Researcher: What is the target, and where does the binder sit on it?

Modeller: It is an acyl-CoA thioesterase from Planctomycetota, possibly one domain of the protein. The binder, a nanobody, sits on a helix, a strand, nearby loops and the N-terminus. Structures and binding changes alike come from a model's predictions, not from lab measurements.

Researcher: I number each chain sequentially, without an antibody scheme.

The target is: MTTTFITRRRVEFCETDLAGIVHFANFYRYMEQAEHEWFRSLGLKIHGTLPDGTVFGWPRVAASCSFRSPARYDDEIEVRVTVLRLTPRSLTTSYDFLLDKTVLATGEMKTAYCLIPIGGHLRSTDIPNEYAERLGEGTVQ

The starting nanobody is: QVQLVESGGGLVQAEGSLRLSCLVSGDIKNYVYIGWYRQAPGKQREFVARINNDGDASYADSVRGRFTISKDNSKKTLYLQMGSLQPEDTAVYYCRLIGRNGYWGQGTQVTVSS

Folding the sequences together gives this model.
Amino acid sequence: MTTTFITRRRVEFCETDLAGIVHFANFYRYMEQAEHEWFRSLGLKIHGTLPDGTVFGWPRVAASCSFRSPARYDDEIEVRVTVLRLTPRSLTTSYDFLLDKTVLATGEMKTAYCLIPIGGHLRSTDIPNEYAERLGEGTVQ
Amino acid sequence: QVQLVESGGGLVQAEGSLRLSCLVSGDIKNYVYIGWYRQAPGKQREFVARINNDGDASYADSVRGRFTISKDNSKKTLYLQMGSLQPEDTAVYYCRLIGRNGYWGQGTQVTVSS
Repeated sequence: MTTTFITRRRVEFCETDLAGIVHFANFYRYMEQAEHEWFRSLGLKIHGTLPDGTVFGWPRVAASCSFRSPARYDDEIEVRVTVLRLTPRSLTTSYDFLLDKTVLATGEMKTAYCLIPIGGHLRSTDIPNEYAERLGEGTVQ
Repeated sequence: QVQLVESGGGLVQAEGSLRLSCLVSGDIKNYVYIGWYRQAPGKQREFVARINNDGDASYADSVRGRFTISKDNSKKTLYLQMGSLQPEDTAVYYCRLIGRNGYWGQGTQVTVSS
């Protein structure tokens, strides 16, 4: 699969731990931020309200990350987003974290398109056509 | 590169059935979906159905339960089985490959008379 979207993130001091490297949990925050930037670049909302008052969103179903090399304060990390799978109701993406040409970490997230009707419960449903097309076409490269 | 050729359109009575085919030629690597769109006179082109590489299908609400999308990978052919056709289904139907390099067919006319 080919990279769908590229963004960059500079490591901030508050993201590092006592050993002077990025605490592993922040890579999950970096993945979410990259996903939101990618959706924005496509003109798509992660969350909103439909005309009938129904709320929609993309809750996380699963997330993982493997760590290979540390990132340090003031490093500028390139985040490469790749669509691994689009089903009728879910999206699976991978995230490669690079410093220069070195892969620091690789992450994966699965999200599902969900609705909460007024007075109802959270349920998954088919991804709207606009989302499916734009997510399937990608933004870059 | 990639060509998409639709066939199977025609004139059919309301409540009738029709099967559209789309022959795909060329290198079809790196696509996410293949599907059907339609455009009625004076209207915007709209989504009808799509199927991903794993065979998972999605449908527009207006056709759900009446249309079935399928594919035969050995014949590189996409199908749309259309049942319970109504005059509102009259349109030019287009095959579309969705992915990094998107492609459209030239379309096939479906006309449903009342």

Mutations are in the binder, and their contact partners are target residues. What about R to I at position 50 with D to H at position 54, both in CDR2?

Modeller: R50 hydrogen bonds to N129, and D54 forms a salt bridge with R85. The variant is far less likely to bind, by the model, and has no reliable pose. Removing both polar links may explain that.

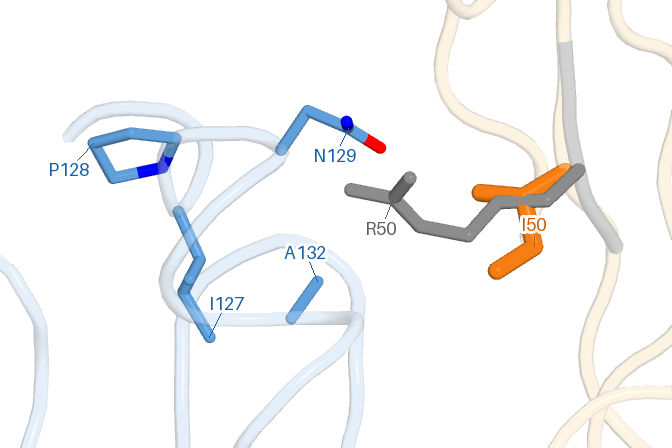
R to I at position 50, overlaid on the earlier pose near target N129 and A132, with the old side chain gray, the new orange and target residues blue. Only one of the repeated predictions is pictured each time, with dashes for its possible hydrogen bonds; the discussion ignores those that don't recur across predictions.

Researcher: Back at the start, R to E at position 50 and A to M at position 57?

Modeller: R50 bonds to N129, while A57 grazes P88. This is a large predicted loss, with no dependable placement. Glutamate may be repelled by the target's acidic helix.

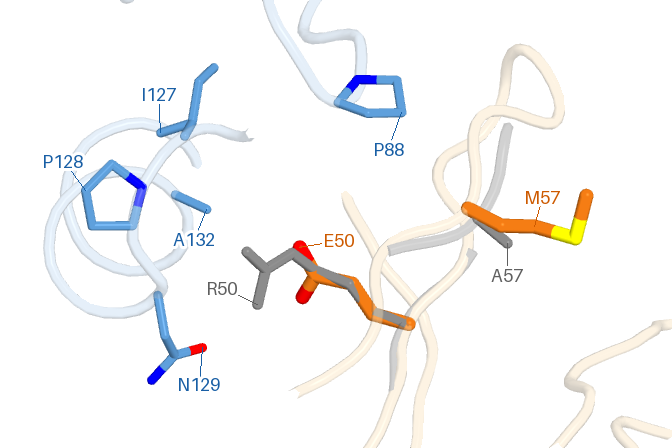
R to E at position 50 and A to M at position 57, overlaid on the earlier pose near target P88 and N129.

Researcher: A to P at position 57, plus R to T at position 100 in CDR3?

Modeller: A57 is marginal at P88, and R100 bonds to and lies against T2. The pair is expected to hurt badly, leaving the pose uncertain. Proline could distort CDR2, or threonine could fall short of T2.

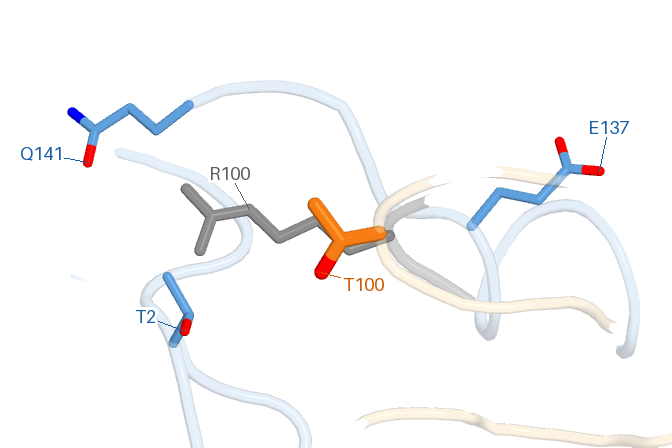
R to T at position 100, overlaid on the earlier pose near target T2 and E137.

Researcher: N to M at position 52 with A to W at position 57?

Modeller: N52 hydrogen bonds to the L86 backbone, and A57 skims P88. Predicted affinity falls sharply, and no clear pose emerges. Two larger side chains may crowd this edge.

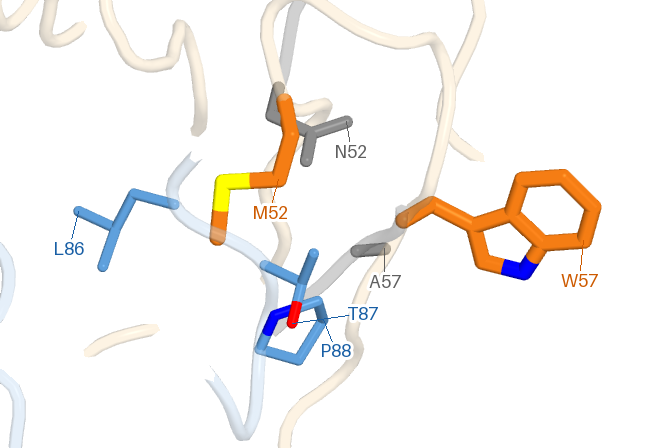
N to M at position 52 and A to W at position 57, near target L86 and P88.

Researcher: N to T at position 52 and D to E at position 56?

Modeller: N52 has that backbone bond, and D56 rests on P88. These are predicted to be very harmful. With no trustworthy pose, contacts cannot explain why.

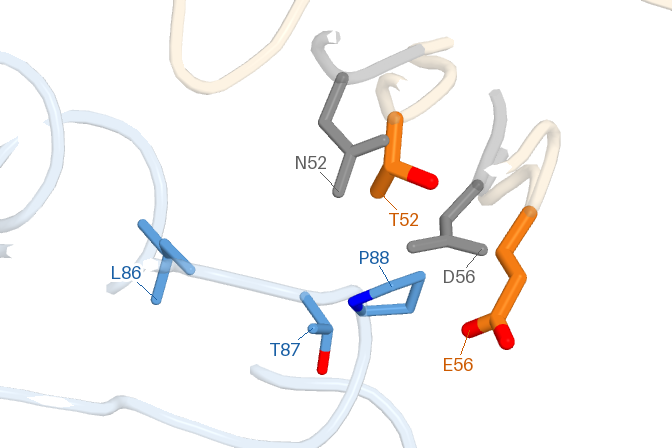
N to T at position 52 and D to E at position 56, near target L86 and P88.

Researcher: R to S at position 50, alongside S to T at position 58?

Modeller: R50 reaches N129, and S58 brushes P88. Another large predicted loss follows, without a settled pose. Every replacement of R50 accompanies one, suggesting its reach and charge matter, though none is tested alone.

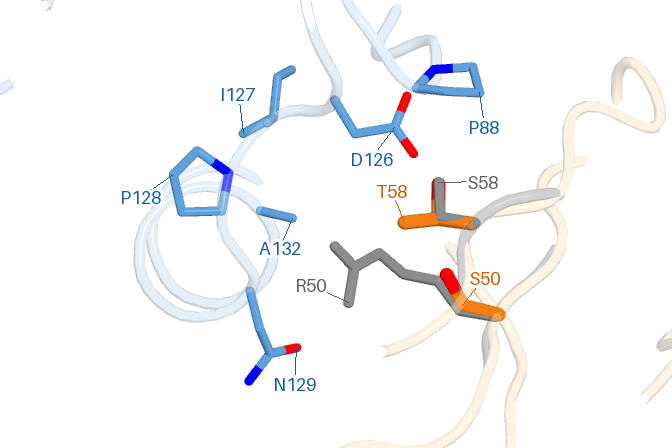
R to S at position 50 and S to T at position 58, overlaid on the earlier pose near target P88 and N129.

Researcher: D to E at position 56 with S to E at position 58?

Modeller: Both old residues meet P88, S58 only faintly. The change is expected to reduce affinity greatly, and placement is unreliable. Added negative charge near the target's D126 might be unfavorable.

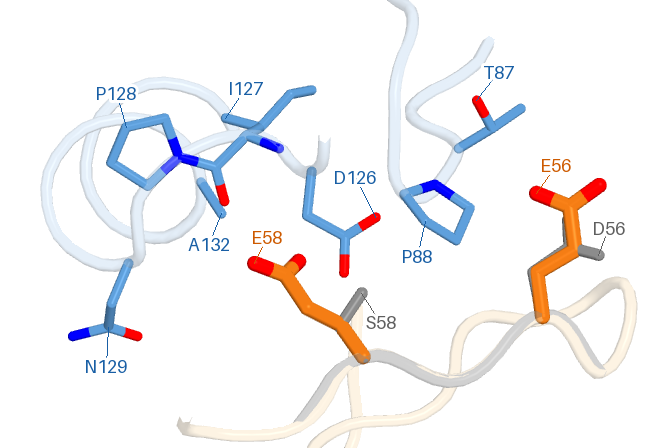
D to E at position 56 and S to E at position 58, overlaid on the earlier pose near target P88 and D126.

Researcher: D to S at position 56 and I to M at position 98?

Modeller: D56 leans on P88, and I98, in CDR3, on G136. By the model, binding becomes much less likely, with no firm pose to show why. The start remains the running best.

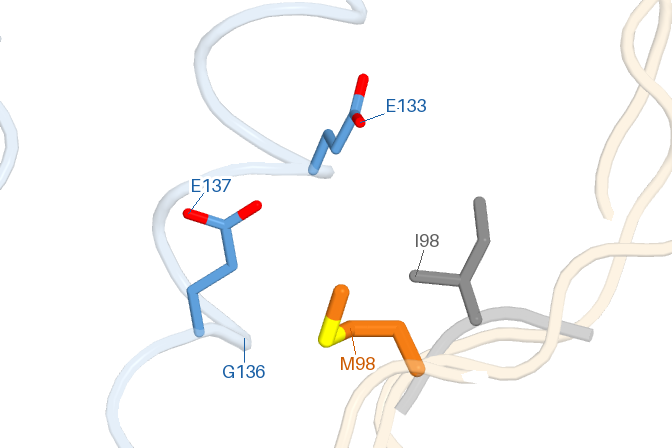
I to M at position 98, near target E133 and G136.

Researcher: Y to F at position 33, in CDR1, with I to T at position 98?

Modeller: Y33 lies against L86 and A132, and I98 against G136. This is a predicted gain and becomes the running best. F33 keeps those contacts and adds T87, while T98 keeps G136 and hydrogen bonds to E133. Phenylalanine plausibly suits the nonpolar patch, and threonine's hydroxyl the carboxylate.

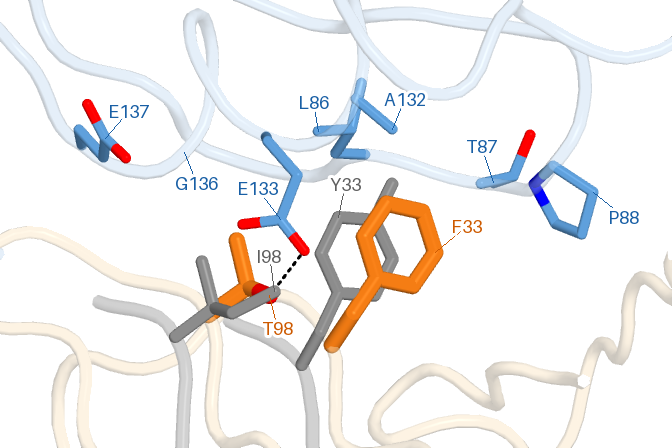
Y to F at position 33 and I to T at position 98, near target L86, T87, A132 and E133.

Researcher: On that design, V to Y at position 32 and N to D at position 52?

Modeller: V32 touches L86 and G136, and N52 bonds to the L86 backbone. The pair is expected to enhance affinity, so both carry forward. Y32 also reaches V83 and hydrogen bonds to its backbone, while D52 moves onto P88. The longer reach may outweigh losing the L86 bond, the binder's N30 bond to T2 and a D56 salt bridge with R85.

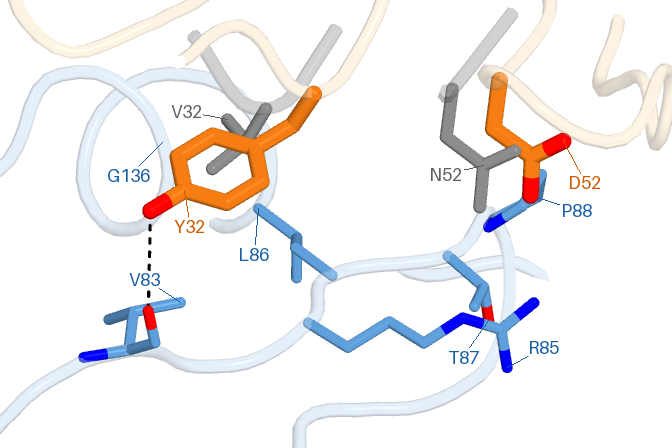
V to Y at position 32 and N to D at position 52, near target V83, L86 and P88.

Researcher: F to W at position 33 and D to N at position 54?

Modeller: F33 covers L86, T87, P88 and A132, and D54 pairs with R85. These are expected to hurt and are dropped. W33 shifts to A132 and E133, neutral N54 hardly meets R85, and T98 loses E133. Oversized packing and the missing salt bridge could both contribute.

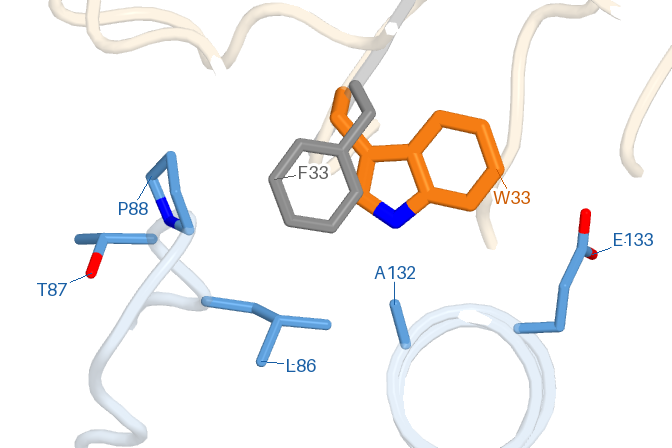
F to W at position 33, near target L86, A132 and E133.

Researcher: Y to H at position 59 with G to L at position 99?

Modeller: Y59 only grazes D126, as G99 does G136 and E137. The predicted loss is large. Both replacements remain peripheral, but the binder's R64 loses its salt bridge with D126, Y37 leaves N129, and T98 loses its E133 bond. Perhaps the loops shift.

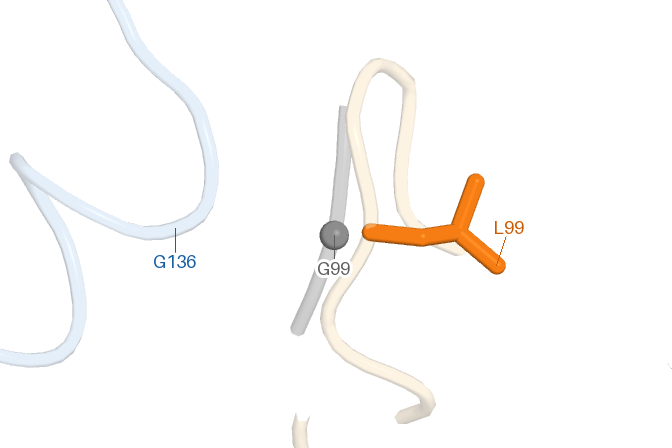
G to L at position 99, near target G136.

Researcher: Y to R at position 59 and G to D at position 99?

Modeller: The same light contacts are at stake. This variant is far less likely to bind, by the model, and lacks a credible pose. CDR3 may need glycine's flexibility, although position 59 changes both times.

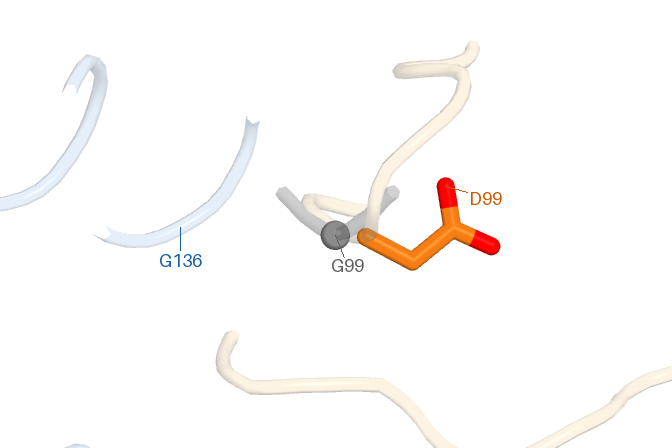
G to D at position 99, near target G136.

Researcher: Y to M at position 32 with Y to F at position 59?

Modeller: Y32 bonds to the V83 backbone and touches V83, L86 and G136, while Y59 skims D126. This is predicted to be strongly harmful. M32 keeps the packing but not the bond, F59 stays marginal, and the binder's Y37 leaves N129. Either missing hydroxyl could matter.

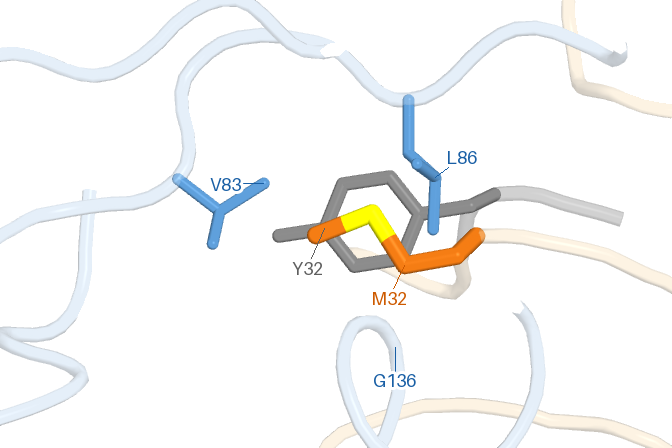
Y to M at position 32, near target V83, L86 and G136.

Researcher: N to Q at position 30 and I to L at position 34, in CDR1?

Modeller: Neither old residue has a lasting target contact. The pair is expected to help and gives a new running best. Q30 just brushes M1, and L34 has no stable contact. However, Y32 now touches T3 and bonds to its backbone, and R100 meets M1, suggesting an indirect adjustment of the loops.

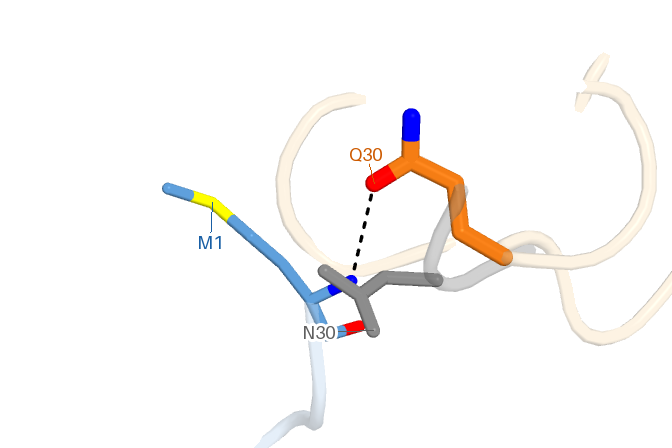
N to Q at position 30, near target M1.

Researcher: F to Y at position 33 with R to N at position 96?

Modeller: F33 covers the patch around L86, and R96 forms salt bridges with E133 and E137. Predicted affinity drops steeply, with no convincing pose. The start accommodates Y33, so losing arginine's charge is the likelier cause.

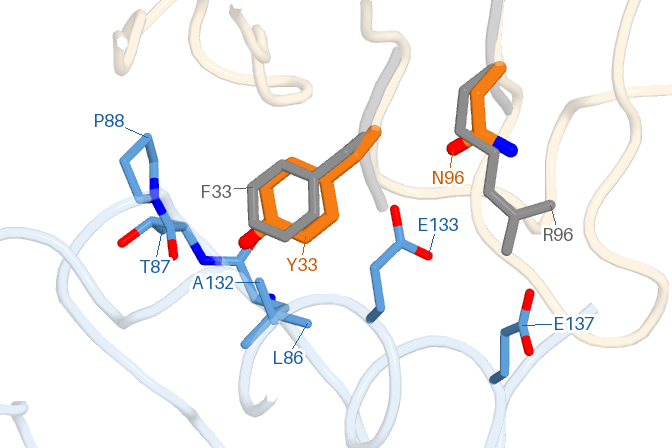
F to Y at position 33 and R to N at position 96, overlaid on the earlier pose near target L86, E133 and E137.

Researcher: Y to S at position 32 and D to N at position 52?

Modeller: Y32 spans T3, V83, L86 and G136, and D52 rests on P88. The result is a predicted loss. S32 reaches only G136, bonding to its backbone, and R100 comes off M1 and T2. N52 regains the L86 bond and D56 its bridge to R85, apparently too little to replace tyrosine's reach.

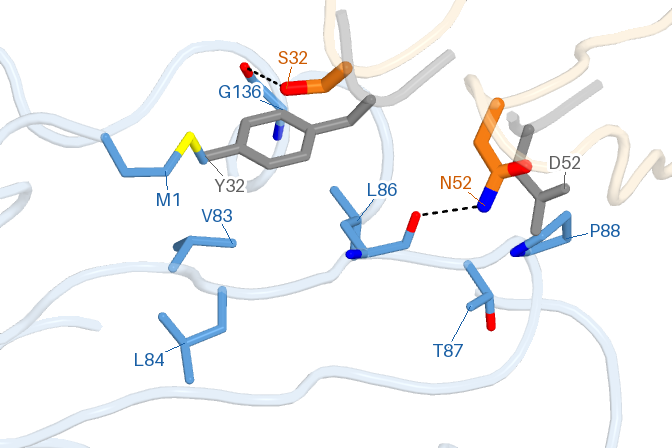
Y to S at position 32 and D to N at position 52, near target V83, L86 and G136.

Researcher: F to D at position 33 and S to N at position 58?

Modeller: F33 covers L86, T87, P88 and A132, and S58 now lies against D126. The pair is expected to hurt severely, and the pose is unresolved. A carboxylate probably suits that largely nonpolar patch poorly.

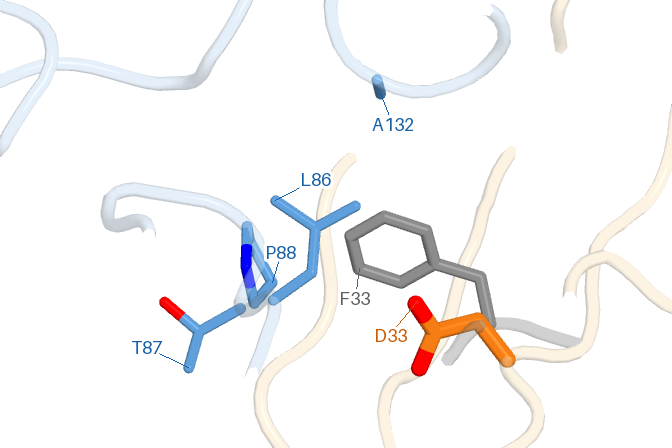
F to D at position 33, overlaid on the earlier pose near target L86, P88 and A132.

Researcher: Which design is best overall?

Modeller: The one carrying Q30, Y32, F33, L34, D52 and T98. By the model, it has a confident interface and is far more likely to bind than the start.

Its sequence is: QVQLVESGGGLVQAEGSLRLSCLVSGDIKQYYFLGWYRQAPGKQREFVARIDNDGDASYADSVRGRFTISKDNSKKTLYLQMGSLQPEDTAVYYCRLTGRNGYWGQGTQVTVSS

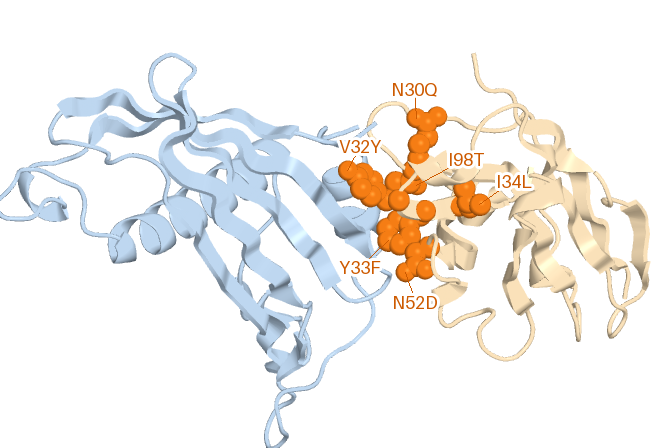
The final complex, with the target pale blue, the binder pale orange and side chains differing from the start as orange spheres.

Researcher: What does this target want from a binder?

Modeller: Mutations come in pairs, so individual credit is uncertain. Facing the target's helix, the predictions favor positive and hydrogen-bonding side chains: R50 and Y37 for N129 and E133, R96 for E133 and E137, and T98 for E133. They favor tyrosine at 32 to reach the T3 and V83 backbones, and phenylalanine at 33 over L86 and A132. D54 and R64 complement the target's R85 and D126, D52 and D56 rest on P88, and R100 covers the N-terminus.

They disfavor removing those arginines or the charge at 54, shrinking 32, putting tryptophan or an acid at 33, and replacing the peripheral A57, S58, Y59 or G99 as these variants do.